Mutations in a nanobody against an ABM domain-containing protein

The target was an ABM domain-containing protein from Botryosphaeriaceae.

Target sequence: MSGVTVIAVITPKAEHKAVALEGFSRLAAEVEKNEPDCTVFRIHETEEGEFVIFQQYKTKAAWEAHQNSEYSKKARASSEAAGGLAKEPSVKVFSSTGTAGFGPR

Starting nanobody, numbered sequentially rather than by an antibody scheme: QVQLVESGGGLVQPGGSLRLSCVASGFTSSYDFINWFRQAPGKEREFVAGVYKSDSSTYYADSVKGRFTVSRDDAKNTVYLQMNSLKPEDTGVYYCKRWDQYTGKSLWGQGTQVTVSS

The two are predicted to dock like this:
């Protein structure tokens, strides 16, 4: 119940898309190795070419620790320096509404 | 509510120096990345430098490495950009920016003009 879900939508310029996906893949590998309290970290793509990074953390503090990791900070700074985004990122941090809906089968 | 106010711009000769300031009210997060961008007439804004509050890690665009230094003073909620060995291509409006990790949105200052001209 104290866990959080995070959706980040990142829209690279078309010419930066492959490099961006490679960067997200490297970030996901670091998270899998170093952050046991991040229970889901998965990159999806919309039909319009936006990347949607779906994340789940056991606590809000775990998500904040993720944001403060060296590899996350470096990835953000590199993205800013490259200027490779077509749109401003969108981030939503949220939790379950309780019992509405169902989970994985 | 966070507000960003830049100051310290002006006219300087090539080879000269300027120090820009960005005062941020509400600058409280250890993972806040406050950075500087610049925009020359007719061009897109480009990243210049940034600093993290948490550990003072700094990052620079290649075009300014070795000439510019970003720093912070937490007691004054201020981030600085020390610009040395200025060149005409450094001319532009310099903006301070804060990225909000909870919304993904950026807060920008209004900018300060830097002109490097002989």
């Amino acid at each position: 119940m104290s866990g959080v879900t995070v959706i980040a939508v990142i829209t690279p310029k078309a010419e930066h898309k492959a490099v961006a996906l490679e960067g997200f893949s490297r970030l996901a590998a670091e998270v899998e190795k170093n952050e046991p309290d991040c229970t889901v970290f998965r990159i999806h793509e919309t039909e319009e070419g936006e990347f949607v990074i779906f994340q789940q953390y056991k606590t809000k503090a775990a998500w904040e620790a993720h944001q403060n990791s060296e590899y996350s900070k470096k990835a953000r700074a590199s993205s800013e320096a490259a200027g490779g985004l077509a749109k401003e990122p969108s981030v939503k941090v949220f939790s379950s509404t309780g019992t509405a809906g169902f989970g994985p089968r | 509510q966070v507000q960003l106010v830049e100051s310290g711009g002006g006219l300087v000769q090539p080879g000269g120096s300027l120090r820009l300031s960005c005062v941020a009210s509400g600058f409280t997060s250890s993972y806040d990345f406050i950075n500087w961008f610049r925009q020359a007439p007719g061009k897109e804004r480009e990243f210049v430098a940034g600093v993290y509050k948490s550990d003072s890690s700094t990052y620079y665009a290649d075009s300014v490495k070795g000439r510019f230094t970003v720093s912070r003073d937490d007691a004054k909620n201020t981030v600085y950009l020390q610009m040395n060995s200025l060149k005409p291509e450094d001319t532009g409006v310099y903006y301070c920016k804060r990225w909000d990790q909870y919304t993904g949105k950026s807060l920008w200052g209004q900018g300060t003009q830097v002109t490097v001209s002989s």

All structures and effects here were derived by comparing predicted interfaces, and none was measured.

1. The first variant was Y52S+Y59R+Q101Y. In CDR2, Y52 had hydrogen-bonded to target R76 and the K73 backbone, while Y59 lay against target K74 and A77. In CDR3, Q101 had hydrogen-bonded to target Q67. Grafting these mutations onto the starting sequence greatly loosened its predicted grip, and no reliable pose emerged. Stripping both CDR2 rings from a target helix may have contributed, but no single mutation could be blamed.

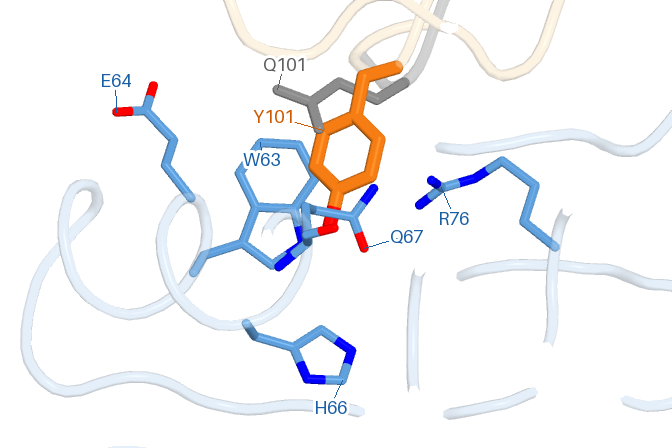
Q101Y laid onto the earlier pose near target W63, E64, Q67 and R76, with the old side chain gray, the new one orange and target residues blue. Throughout, dashed lines are the polar contacts of just the one model drawn; the text follows the consensus of the predictions, so the two can differ.

2. G104L added a side chain in CDR3, where the glycine had only grazed target E88, P89 and V91. Our calculations indicated that it favored complex formation. The leucine settled against target V91 and V93, probably burying nonpolar surface that glycine could not cover. The pose also shifted: binder Y52 and S54 gained hydrogen bonds to target E70, while binder Y31 left target E64 and N68, and binder E44 lost its salt bridge to target K13. This variant became the parent sequence.

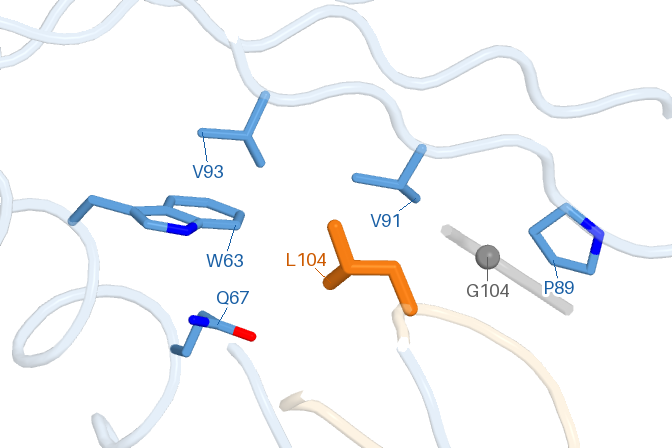
G104L with target W63, P89, V91 and V93.

3. D32S+K97A+L104I altered CDR1's D32, which rested on target K73, along with K97, which formed a salt bridge with target E80, and the new leucine on target V91 and V93. The combination likely made a much looser binder than the parent sequence. No dependable complex was predicted. Losing the charge opposite target E80 was a plausible cause, though it could not be separated from the other changes.

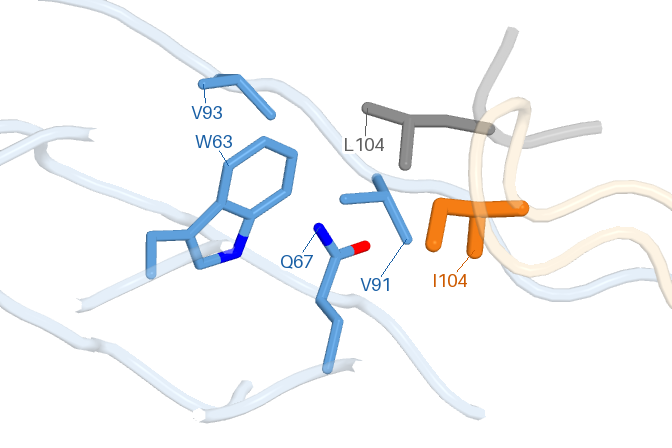
L104I with target W63, Q67, V91 and V93.

4. Next came Y52H+Y59N+K105L. Y52 had hydrogen-bonded to target E70 and leaned on K73 and K74, Y59 had touched target A81, and CDR3's K105 had hardly reached target E88. The set amounted to a large downgrade in predicted binding, with no trustworthy pose. As in the first variant, both CDR2 tyrosines gave way to polar replacements, hinting that their broad rings suited the target helix.

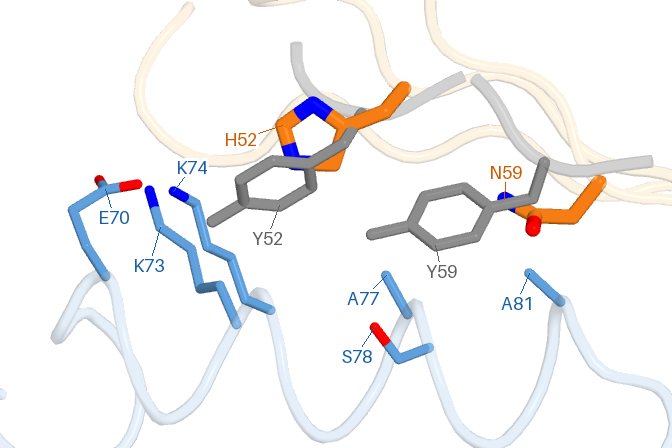
Y52H+Y59N with target E70, K73, K74, A77 and A81.

5. L104V shortened the side chain lying on target V91 and V93. The binder bearing it underperformed the parent sequence in the predictions. Valine still reached both residues and added target W63, and binder F47 gained contact with target E80, but the hydrogen bond from the backbone of binder S106 to target E88 disappeared. A shorter, β-branched residue may have seated the loop less well.

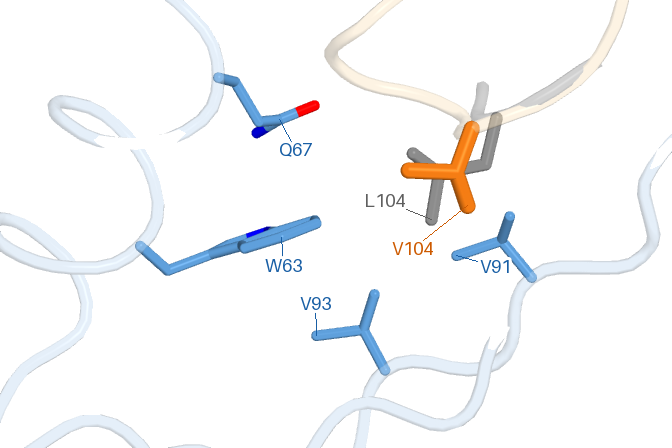
L104V with target W63, Q67, V91 and V93.

6. K97R exchanged the lysine paired with target E80, at the base of CDR3, for another positive residue. Introducing it into the parent sequence sharply weakened the modelled grip. The variant could not be placed on the target with confidence. Since the charge was preserved, arginine's larger head may have fitted poorly among its neighbors in this sequence, although no contacts were available to show it.

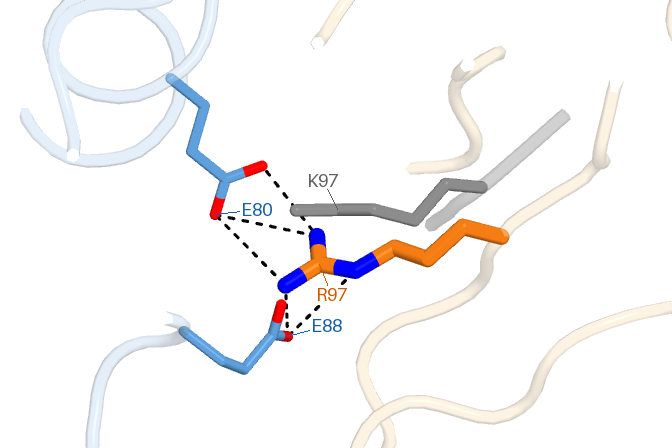
K97R with target E80 and E88.

7. In I34M+W99R+Q101K, CDR1's I34 had made no lasting target contact, CDR3's W99 had rested on target R76 and V91, and Q101 had hydrogen-bonded to target N68. The calculations indicated that these mutations together favored the complex. In a shifted pose, R99 formed salt bridges with target E80 and E88 and lay against P89. K101 hydrogen-bonded to target N68 and, through a backbone contact, to Q67, while M34 stayed off the target. Binder Y102 also came to rest on target W63 and E64. A positive charge between acidic residues was an appealing explanation, but W99R was never tested alone. All three mutations were carried forward.

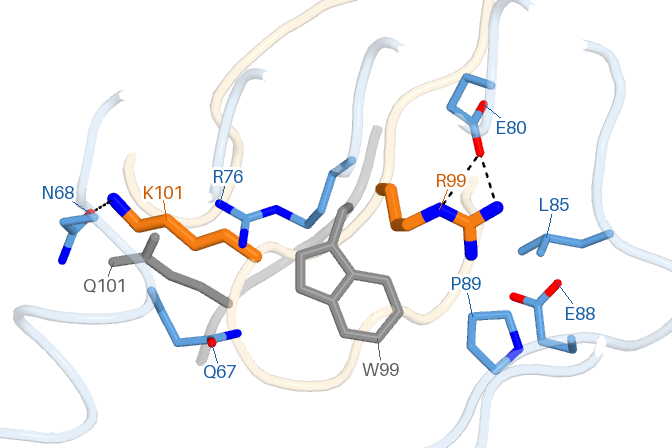
W99R+Q101K with target Q67, N68, R76, E80, E88 and P89.

8. K101S trimmed the lysine that engaged target Q67 and N68. It likely left the binder neither tighter nor looser than the parent sequence. Serine kept the backbone hydrogen bond with target Q67 but gave up N68, and binder R99 lost touch with target P89. The lysine side chain therefore seemed dispensable, pointing to the other changes in the preceding gain. The parent sequence kept K101.

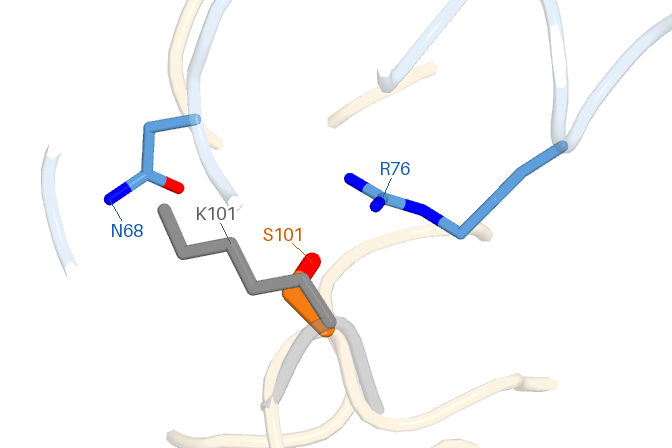
K101S with target N68 and R76.

9. D32Q+Y59W+S106T changed an aspartate that touched target K73 and paired with R76, a tyrosine on target A77, and a CDR3 serine whose backbone and side chain hydrogen-bonded to target E88. Together they were a steep downgrade to computed binding, and no credible pose remained. The lost negative charge, the larger ring or the added methyl group could each have been responsible.

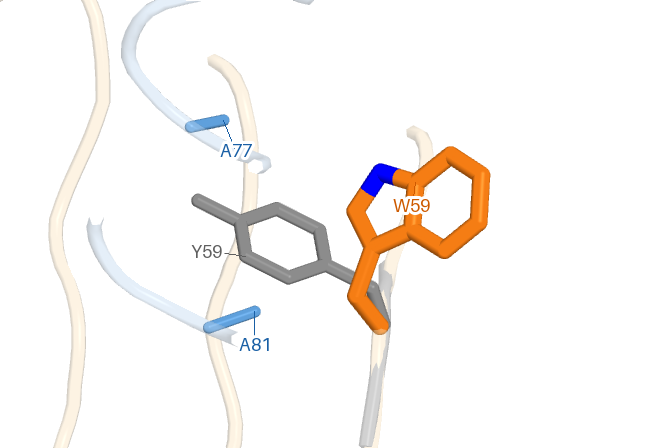
Y59W laid onto the earlier pose beside target A77 and A81.

10. Y52N+Y102F+S106A took a hydroxyl from each site, and the ring from position 52 as well. Y52 had lain on target K73, Y102 had covered target W63, E64 and Q67 while hydrogen-bonding to N68, and S106 had held target E88. The binder carrying these mutations was predicted to fall short of the parent sequence. F102 retained the ring contacts without the hydrogen bond, while N52 and A106 only brushed target K73 and E88, respectively. Several small losses probably added up, in unknown proportions.

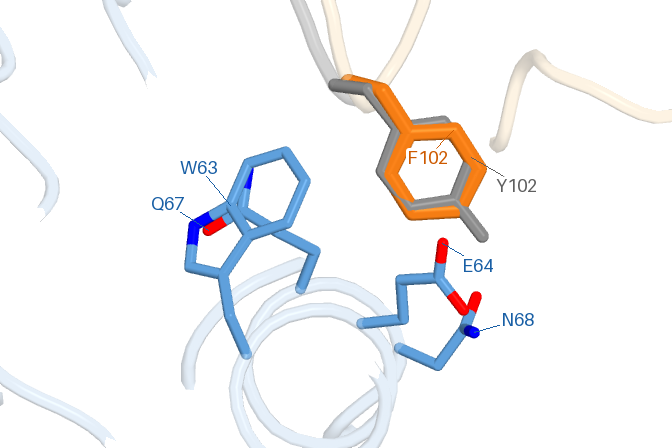
Y102F with target W63, E64, Q67 and N68.

11. L104G restored the original glycine where leucine now sat on target P89 and V91. Putting it back loosened the predicted grip. Glycine scarcely met either residue, and binder K101 no longer rested on target N68. Binder T103 gained a backbone-to-backbone hydrogen bond with target V91, apparently too little to compensate. Leucine had thus beaten glycine in two backgrounds, supporting the value of covering this nonpolar patch.

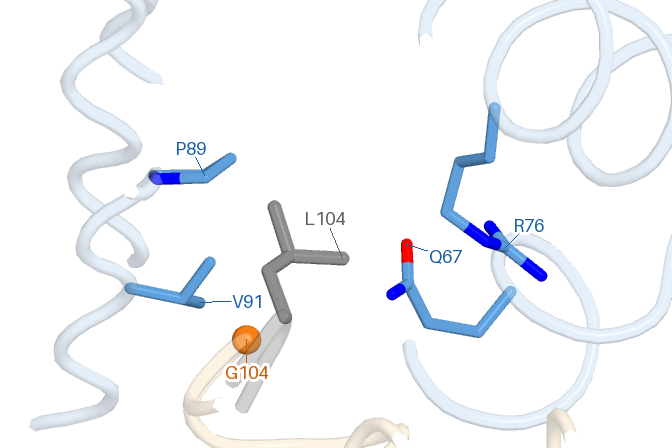
L104G with target Q67, R76, P89 and V91.

12. K97R was tried again, now alongside M34, R99 and K101, with the lysine still paired to target E80. Our calculations indicated that this time it favored complex formation. Arginine kept the salt bridge, binder L104 gained contact with target R76, and binder F33 drew away from target E80. The contacts did not explain the reversal from variant 6, though replacing the bulky W99 may have made room for arginine. This variant became the parent sequence.

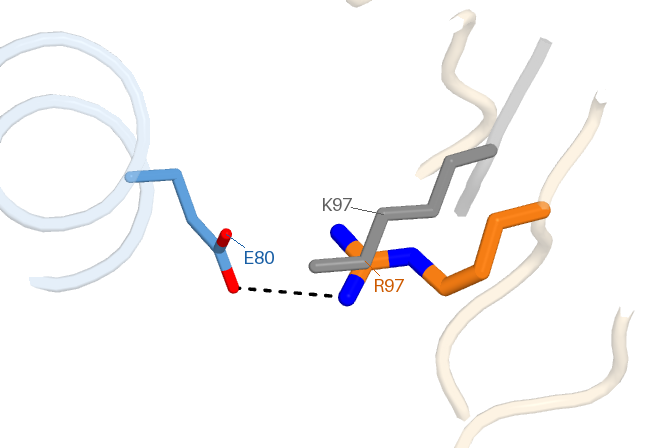
K97R with target E80.

13. D32Y put an aromatic ring in CDR1, where the aspartate by now only skimmed target K73. It likely made the binder far looser than the parent sequence, and no convincing pose was found. So faint a contact could not account for the loss. A small acidic residue may have complemented the basic target K73 and R76, or supported the shape of its own loop.

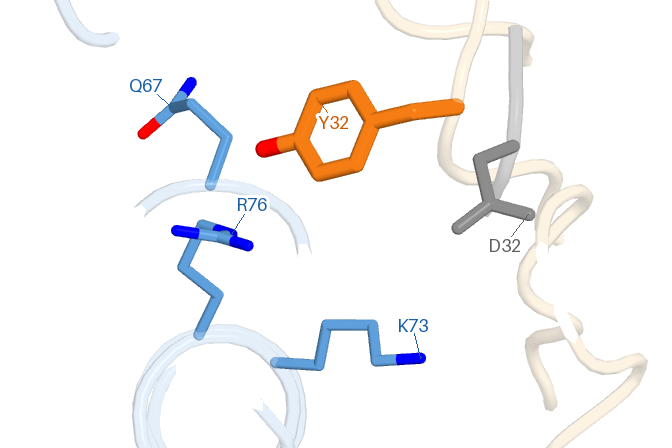
D32Y with target Q67, K73 and R76.

14. S54Y replaced the CDR2 serine that hydrogen-bonded to target K73. It counted as a major downgrade to predicted binding. The complex could no longer be modelled reliably, perhaps because tyrosine was too large for this spot and carried its hydroxyl too far out to preserve the bond.

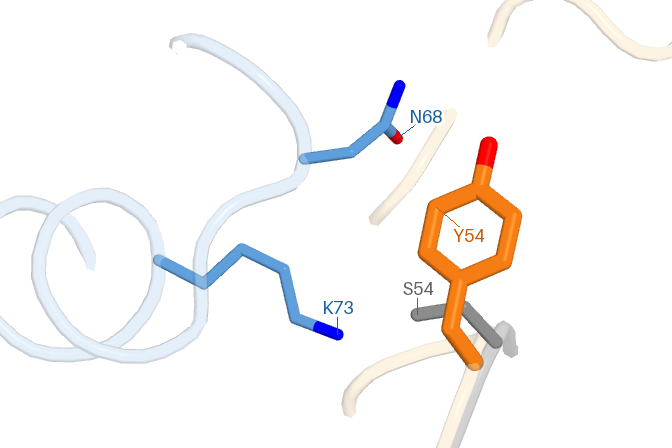
S54Y laid onto the earlier pose near target N68 and K73.

15. D32E+R99K+T103V preserved charge or approximate shape at each position. D32 had been at the fringe of target K73, R99 had paired with target E80 and touched P89, and CDR3's T103 had grazed target S90 and V91. The binder bearing this set badly underperformed the parent sequence in the calculations and had no well-defined pose. Geometry evidently could matter even with charges intact, though the responsible site was unresolved.

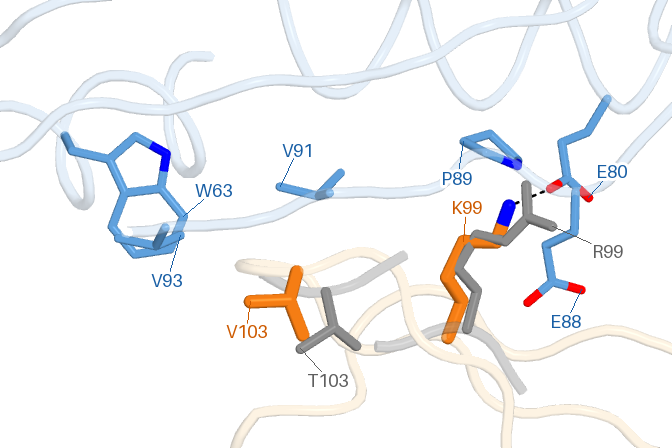
R99K+T103V with target E80, E88, P89 and V91.

16. R97N substituted a short, neutral amide for the arginine paired with target E80. Grafting it onto the parent sequence drastically loosened the expected grip, leaving no reliable pose. Asparagine presumably lacked both the reach and the charge for that salt bridge, and binder R99 was apparently not enough by itself.

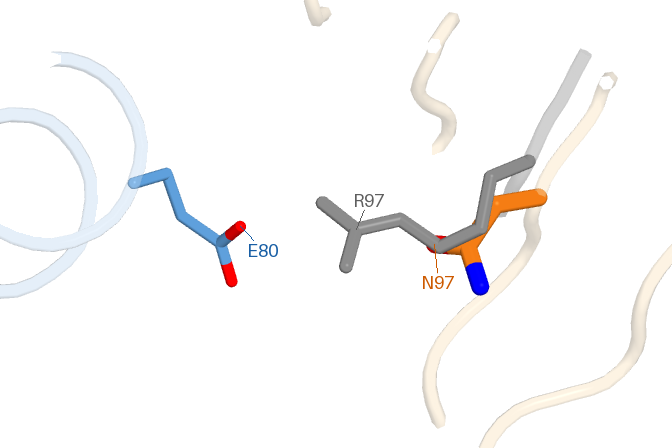
R97N with target E80.

17. S106K lengthened a residue whose backbone hydrogen-bonded to target E88. The calculations indicated that it strongly disfavored complex formation, and they gave no dependable pose. A nearby glutamate did not make lysine welcome, possibly because the long side chain disturbed the close approach of the backbone.

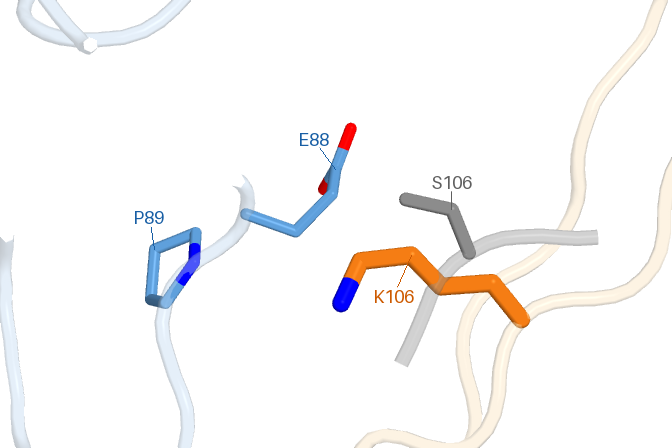
S106K with target E88 and P89.

The best design was variant 12, carrying I34M+K97R+W99R+Q101K+G104L. It was predicted to bind far better than the starting nanobody, with moderate confidence in its interface.

Final sequence: QVQLVESGGGLVQPGGSLRLSCVASGFTSSYDFMNWFRQAPGKEREFVAGVYKSDSSTYYADSVKGRFTVSRDDAKNTVYLQMNSLKPEDTGVYYCRRRDKYTLKSLWGQGTQVTVSS

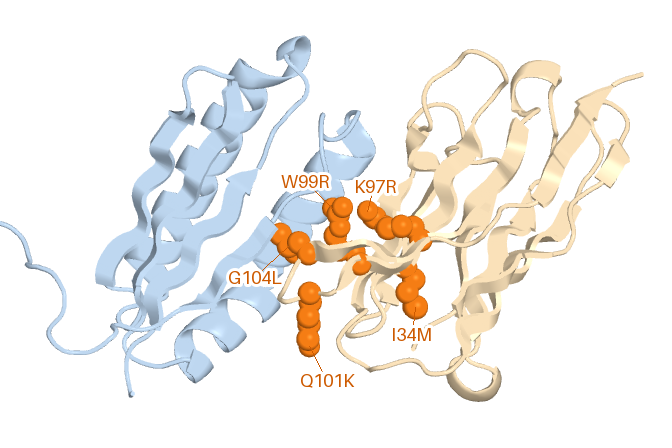
The final complex, with the target pale blue, the binder pale orange and side chains that differ from the start as orange spheres.

The predictions favored long, positive side chains facing target E80, supplied by binder R97 and R99, although arginine at 97 helped only after I34M+W99R+Q101K. At binder position 104, over target P89 and V91, they preferred leucine to glycine or valine. The best design also kept aromatic rings on the target's helices: Y52 on target K73 and A77, Y59 and F33 on target A77, F47 on target E80 and A81, and Y102 on target W63, E64 and Q67. Binder S54 and D55 made polar contacts with target K73, binder E44 paired with target K13, and binder position 101 accepted lysine or serine.

The predictions argued against removing the charge at binder position 97 and against placing large side chains at D32, S54 or S106. Every variant that replaced binder D32, Y52 or Y59 fared worse, although the tyrosines were only ever changed together with other residues.